# Fitting a nanobody to a bacterial metallopeptidase

A site that mixes exposed hydrocarbon with charged and polar groups poses an awkward problem: a binder must cover the greasy parts without stranding the polar ones away from water. The target here, a bacterial metallopeptidase family protein, offered such a surface across its helices and loops. No experimental data stand behind this account; all structures and outcomes were computed.

Target sequence: MEREEFDLIVEQCWNELPEEWKKELEEANISYEIIDLATNEIAAKAGTSPWNLLGLFSGVPKTVRHKGFEPMAFPDRITVFRLPIMSRVFDIENLRKTIKHVLYHEIGHYFGLSEDELRQAQGDPL

Starting nanobody: QVQLQESGGGSVQAGGSLTLSCAASGYTDNEKFIGWFRQAPGKENEGVAAIYRSDGSTTYADSVKGRFTISRDNAKDTVYLRMNSLKPEDTAIYYCASEHVPEGSTISRMYWGQGTQVTVSS

The predicted pose of the binder on its target:
Amino acid sequence: MEREEFDLIVEQCWNELPEEWKKELEEANISYEIIDLATNEIAAKAGTSPWNLLGLFSGVPKTVRHKGFEPMAFPDRITVFRLPIMSRVFDIENLRKTIKHVLYHEIGHYFGLSEDELRQAQGDPL
Amino acid sequence: QVQLQESGGGSVQAGGSLTLSCAASGYTDNEKFIGWFRQAPGKENEGVAAIYRSDGSTTYADSVKGRFTISRDNAKDTVYLRMNSLKPEDTAIYYCASEHVPEGSTISRMYWGQGTQVTVSS
């Protein structure tokens, strides 16, 4: 699947997020980006390898923003990694489900959800 | 740690058949699927076929439906890809791969074999 088509599907999945979530993310100046593959350095910091990293939240979770904790100079964002996602899907419906799971998982990190809470909220694991 | 080893690749004339095998070991449980991916020269990796652990269901890429069959022998921890009616466009390196979800995690992990070459000549 070409990069441009993948990007359109991610945009569609983003727009399908709950309106409450989209409003809060916009107010917090949190957006998404799409990258083909994580660098070895980024993946290692996430505790994995580039081909096993599907998404990443970079920023300060909501739960600590009210306690005087201030983020560093870089904007908060959610990264979607195209090539690892494409390496696990066999059709368009599976692709959309996977992208939605990645987005929900990374947005959950912004909301301060634990891995257990994310697993219960998402149903199937990523 | 999961280890995957492919075998059965080779050269065959168009219209011919091959069966690939994938021996799996070192399972940590929580497998979501095991299956096959392929990469042709100059192309991105693509999914070919998979078997899901939860219900034993199978899925296939549209380009191989009706020609390829994935099956599993649980007694031998081996997955097979039977490829019939092979075409030159099936020429690729075929990889066995499995997706696992570590217990208590929402983050999956893919394990990959080293790949086996399939060449289909006209």
């Amino acid at each position: 699947m070409e990069r441009e088509e993948f990007d359109l599907i991610v945009e569609q999945c983003w727009n399908e997020l709950p309106e409450e979530w989209k409003k809060e993310l916009e107010e917090a100046n949190i957006s998404y980006e799409i990258i083909d593959l994580a660098t070895n350095e980024i993946a290692a910091k996430a505790g994995t390898s580039p081909w096993n990293l599907l998404g990443l939240f970079s920023g300060v979770p909501k739960t600590v923003r009210h306690k005087g904790f201030e983020p560093m100079a870089f904007p908060d964002r959610i990264t979607v990694f195209r090539l690892p996602i494409m390496s696990r899907v066999f059709d368009i419906e599976n692709l959309r489900k996977t992208i939605k799971h990645v987005l929900y998982h990374e947005i959950g990190h912004y909301f301060g959800l634990s891995e257990d809470e994310l697993r219960q909220a998402q149903g199937d694991p990523l | 740690q999961v280890q995957l080893q492919e075998s059965g690749g080779g050269s065959v004339q168009a219209g011919g058949s091959l069966t690939l095998s994938c021996a799996a070991s070192g399972y940590t449980d929580n497998e979501k699927f095991i299956g096959w991916f392929r990469q042709a020269p100059g192309k991105e990796n693509e999914g070919v076929a998979a078997i899901y652990r939860s219900d034993g269901s199978t899925t296939y890429a549209d380009s191989v439906k009706g020609r390829f069959t994935i099956s599993r022998d649980n007694a031998k921890d081996t997955v097979y890809l039977r490829m019939n009616s092979l075409k030159p466009e099936d020429t690729a390196i075929y990889y066995c791969a499995s997706e696992h979800v570590p217990e208590g995690s929402t983050i999956s992990r893919m394990y990959w074999g080293q790949g086996t070459q399939v060449t289909v000549s006209s």

Residues are numbered sequentially along each chain, without an antibody numbering scheme. Every edit was in the binder, and each variant was compared with the parent, the best design up to that point.

At the start, binder F33, F37, A50 and T59 surrounded target F90. Binder E44 and E99 formed salt bridges with target R82 and R88, respectively, while the binder's CDR3 loop reached target N52 and H105.

## T59V

The T59V variant gained predicted affinity and became the parent. In CDR2, both threonine and valine rested against target F90. Valine keeps the branched shape but replaces a hydroxyl with a methyl, which probably suited the aromatic ring better.

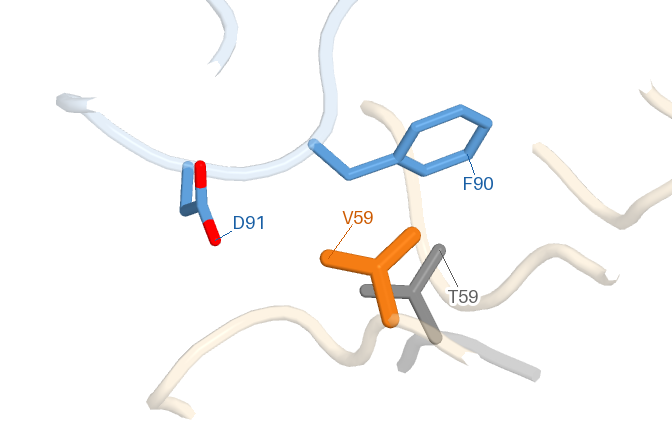
T59V beside target F90 and D91, with the old side chain gray, the new one orange and target residues blue. Dashes in these pictures mark polar contacts in a single prediction; the discussion ignores those that don't recur across predictions.

## M110Q

For M110Q, the model expected binding to fall sharply. The CDR3 methionine had lain against target R88 and hydrogen-bonded through its backbone to target N52. With glutamine, the binder could not be placed reliably. An amide may be a poor substitute for a nonpolar side chain along arginine's hydrocarbon stem.

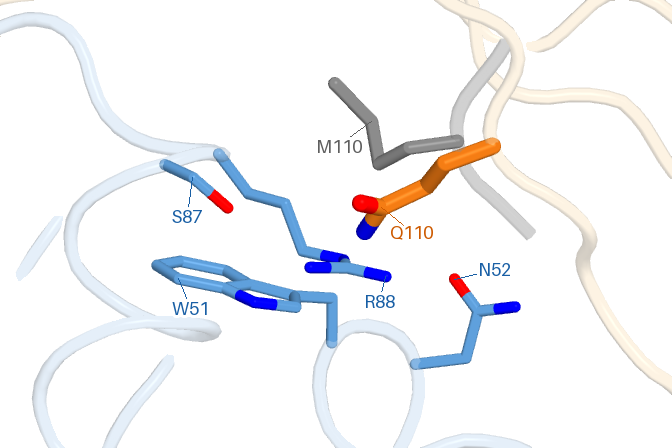
M110Q laid onto the parent's pose, near target W51, N52, S87 and R88.

## Y52D/S108L

Spanning CDR2 and CDR3, Y52D/S108L greatly weakened predicted binding. Binder Y52 had hydrogen-bonded to target N94, and binder S108 to target R88. Aspartate lacks tyrosine's reach and leucine lacks a hydroxyl, so either could explain why no dependable complex emerged.

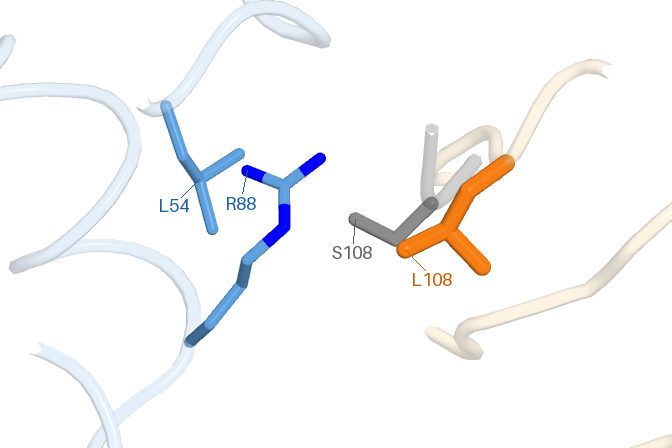
S108L laid onto the parent's pose, near target L54 and R88.

## S108Q

The S108Q change seemed to hurt badly, leaving the computed binding mode uncertain. Glutamine can form hydrogen bonds, yet it did not stand in for the serine that met target R88. Its length may have been the difficulty.

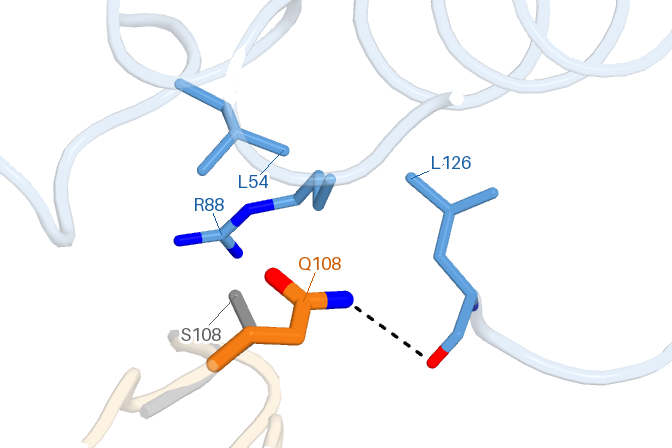
S108Q with target L54, R88 and L126.

## S54D/E99P

The S54D/E99P variant lost much of its predicted affinity and had no trustworthy pose. Binder S54, in CDR2, had made no consistent contact, whereas E99, in CDR3, had leaned on target R88 and paired with its charge. Proline removes that charge and restricts the backbone, making it the likelier cause, though the edits were not separated.

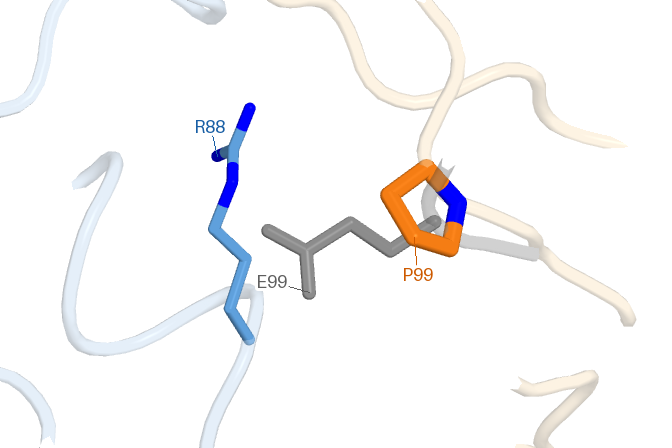
E99P laid onto the parent's pose, beside target R88.

## G104D/I107Y

For G104D/I107Y, the model expected binding to rise, and both CDR3 edits were carried forward. Binder I107 had touched target T48, while tyrosine covered target A46, T48 and L53. Binder G104 had only grazed target R119, and aspartate grazed target E115 as well. The ring's wider coverage is a plausible explanation, but neither edit was tested alone.

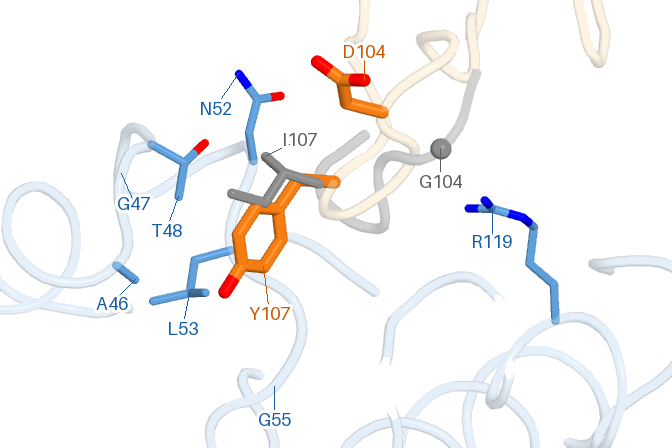
I107Y and G104D among target A46, G47, T48, N52, L53, G55 and R119.

## Y52R

In CDR2, Y52R strongly weakened predicted binding. The tyrosine had hydrogen-bonded to target N94, and without it the binder found no convincing placement. Arginine also donates hydrogen bonds, so this suggests that a rigid, neutral ring holding a hydroxyl in position mattered.

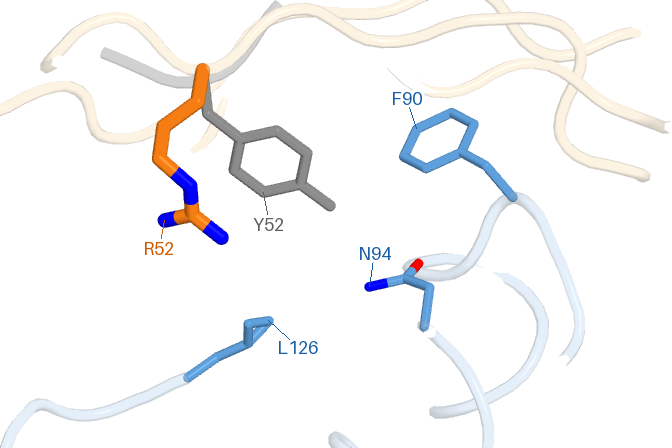
Y52R laid onto the parent's pose, near target F90, N94 and L126.

## Y52G/E99D

The Y52G/E99D change seemed very damaging, and the modelled complex became unreliable. Glycine removed the side chain that reached target N94. Aspartate kept the negative charge facing target R88 but shortened its reach by one carbon. Either could have been responsible.

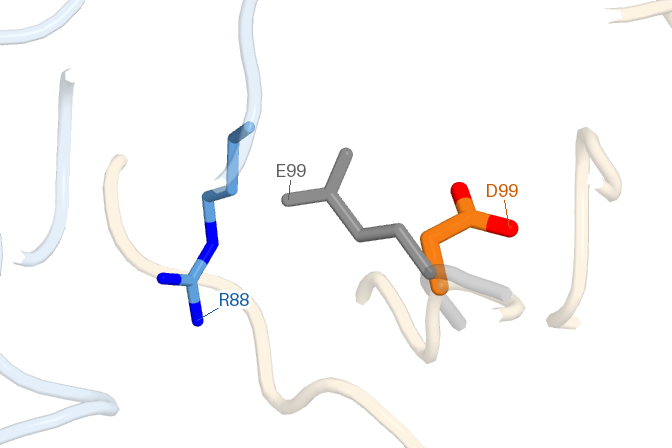
E99D laid onto the parent's pose, beside target R88.

## F33R/Y52I

The F33R/Y52I variant suffered a large loss of predicted affinity. In CDR1, F33 had nestled against target R88 and F90. Arginine still touched F90 and hydrogen-bonded to the backbone of R88, but binder I52 lost the link to target N94.

Binder E99 also lost its packing and salt bridge with target R88, perhaps because another positive charge had arrived nearby. Binder Y107 traded target A46 for L54, G55 and H105. The new contacts apparently did not make up for the lost ones.

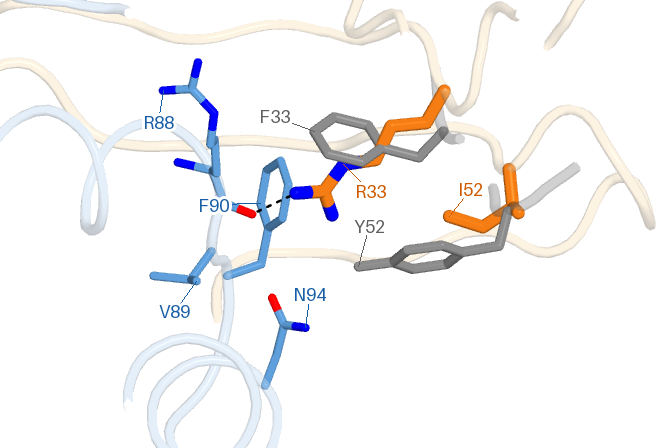
F33R and Y52I with target R88, V89, F90 and N94.

## R109V/M110Y

For R109V/M110Y, the model expected binding to drop steeply and offered no credible arrangement. In CDR3, R109 had only brushed target N52, while M110 had rested on target R88. A rigid ring may have fitted poorly where methionine could bend, although valine may also have disturbed the loop.

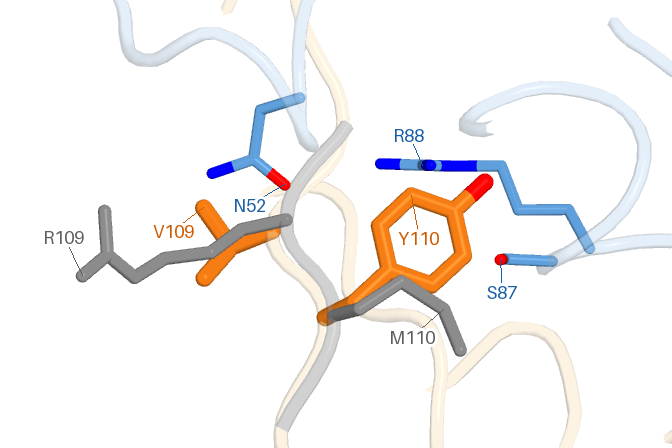
M110Y and R109V laid onto the parent's pose, near target N52, S87 and R88.

## S105P

Within CDR3, S105P strengthened predicted binding and entered the parent. Serine had skimmed target E115 and R119, whereas proline sat against target H105. Binder D104 gained a hydrogen bond to that histidine. Proline probably supplied a nonpolar face and steadied the loop.

There were apparent costs. Binder Y107 lost its packing against target A46, and binder S108 and M110 lost their hydrogen bond and close packing, respectively, with target R88. Like charges also drew together: binder K32 with target R88, and binder D104 with target E106.

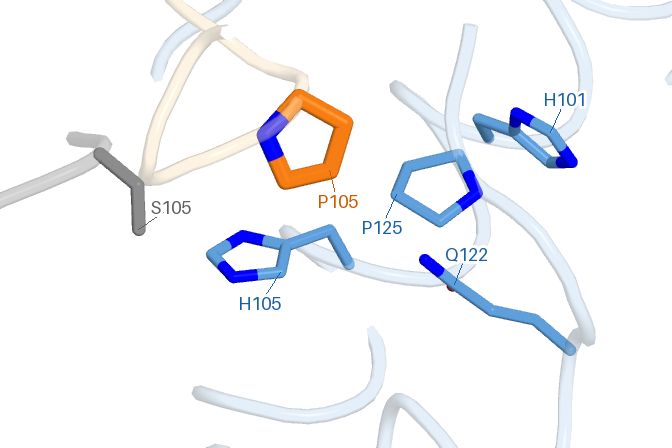
S105P with the old binder laid onto the new pose, near target H101, H105, Q122 and P125.

## Y107R/M110W

The Y107R/M110W change seemed to do severe harm, with no well-defined complex predicted. Binder Y107 had hydrogen-bonded to the backbone of target A46 and covered target T48 and L53. Binder M110 was by then only lightly touching target S87 and R88. Arginine put a charge on a largely nonpolar patch and tryptophan added bulk, so the cause remained ambiguous.

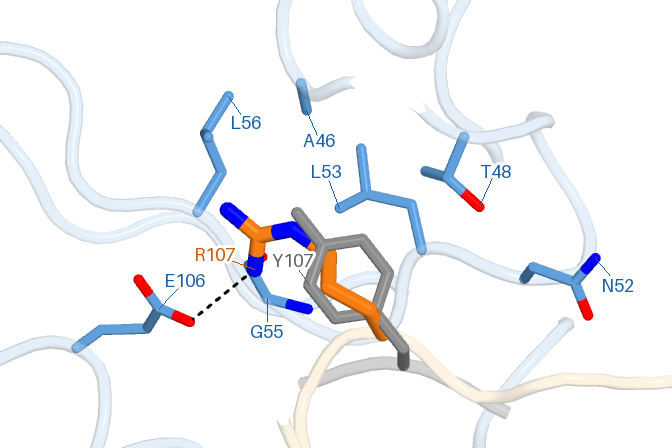
Y107R among target A46, T48, N52, L53, G55, L56 and E106.

## V101I/S108T

The V101I/S108T variant gained predicted affinity, and both CDR3 edits were kept. Neither valine nor isoleucine at binder position 101 touched the target consistently. Binder S108 now shared a backbone-to-backbone hydrogen bond with target N52 and lay against target L54. Threonine preserved both and added packing against N52.

Elsewhere, binder P105 reached target H101, binder D104 moved clear of target E106, and binder K32 left target L126. Threonine's extra methyl may have filled a small gap, but isoleucine could have helped indirectly.

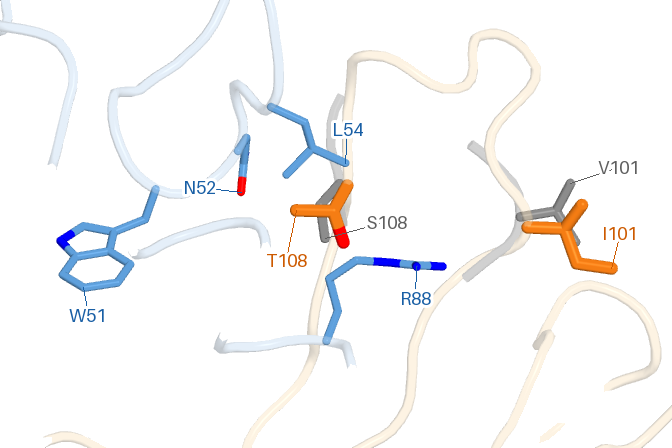
S108T and V101I with target W51, N52, L54 and R88.

## E99Q

For E99Q, the model expected binding to fall substantially. Glutamate had lain along target R88 and formed a salt bridge, while glutamine made only glancing contact with target R88 and L126. The binder shifted, bringing its K32 and I101 against the target's C-terminal tail, while its V59 and D104 lost packing with target D91 and H105, respectively. Because glutamine is nearly the same size as glutamate, this single edit pointed to the importance of the charge.

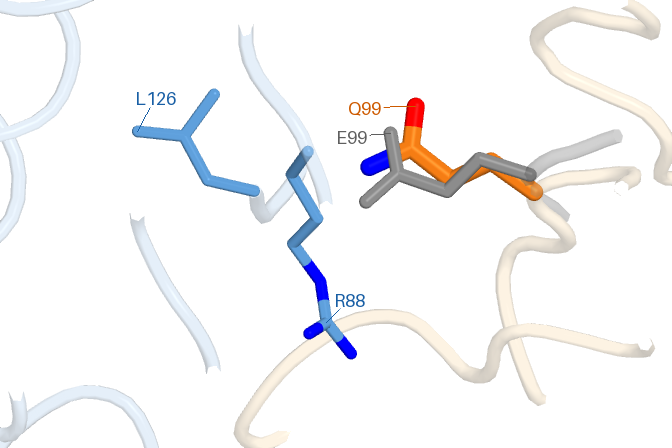
E99Q with target R88 and L126.

## E99D/P105T

Together in CDR3, E99D/P105T markedly weakened predicted binding and left the pose unresolved. Aspartate shortened the side chain paired with target R88, while threonine replaced the ring that lay against target H101 and H105. Both variants containing E99D fared poorly, but each carried a second edit, so the need for glutamate's length remained an inference.

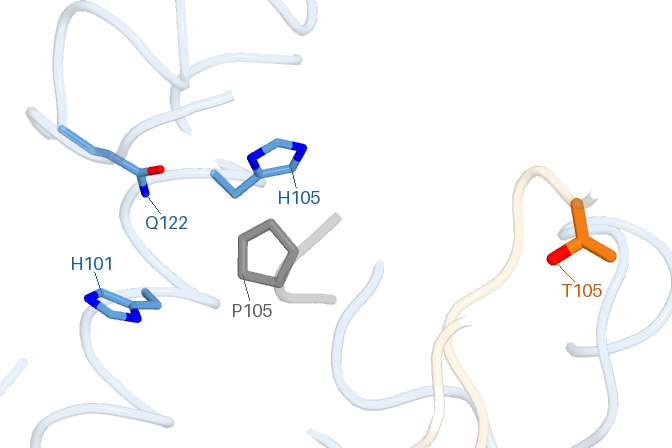
P105T laid onto the parent's pose, near target H101, H105 and Q122.

## The resulting design

The best design overall carried T59V/V101I/G104D/S105P/Y107 with S108T, Y107 coming from the I107Y edit. It was predicted to bind far better than the starting nanobody, with a confidently modelled interface.

Final nanobody: QVQLQESGGGSVQAGGSLTLSCAASGYTDNEKFIGWFRQAPGKENEGVAAIYRSDGSTVYADSVKGRFTISRDNAKDTVYLRMNSLKPEDTAIYYCASEHIPEDPTYTRMYWGQGTQVTVSS

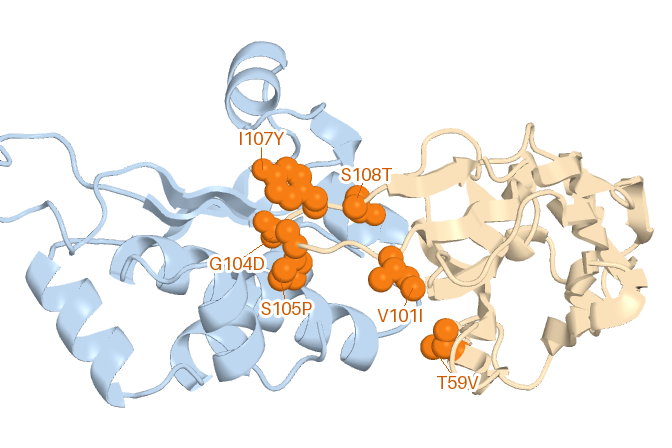
The whole final complex, with the target pale blue, the binder pale orange and side chains that differ from the start as orange spheres.

## What this target wants from a binder

The predictions favored a nonpolar surround for target F90, supplied by binder F33, F37, A50 and V59. Beside it, they favored glutamate at binder position 99 to pair with target R88, and tyrosine at 52 to reach target N94. The salt bridge from binder E44 to target R82 persisted but was never tested.

In the binder's CDR3, they favored proline at 105 against target H101 and H105, tyrosine at 107 over target T48 and L53, and a small hydroxyl-bearing residue at 108 beside target N52 and L54. Binder T106, never edited, hydrogen-bonded to target E106 and, like T108, paired its backbone with the target's. Binder D104 hydrogen-bonded to target H105, despite lying near the like charge of target E115.

The predictions argued against neutralizing binder E99, replacing Y52, lengthening the side chain at 108 or putting glutamine at 110. Shortening E99, arginine at binder positions 33 or 107, and aromatic rings at 110 also looked unfavorable, though those were only tried alongside other edits.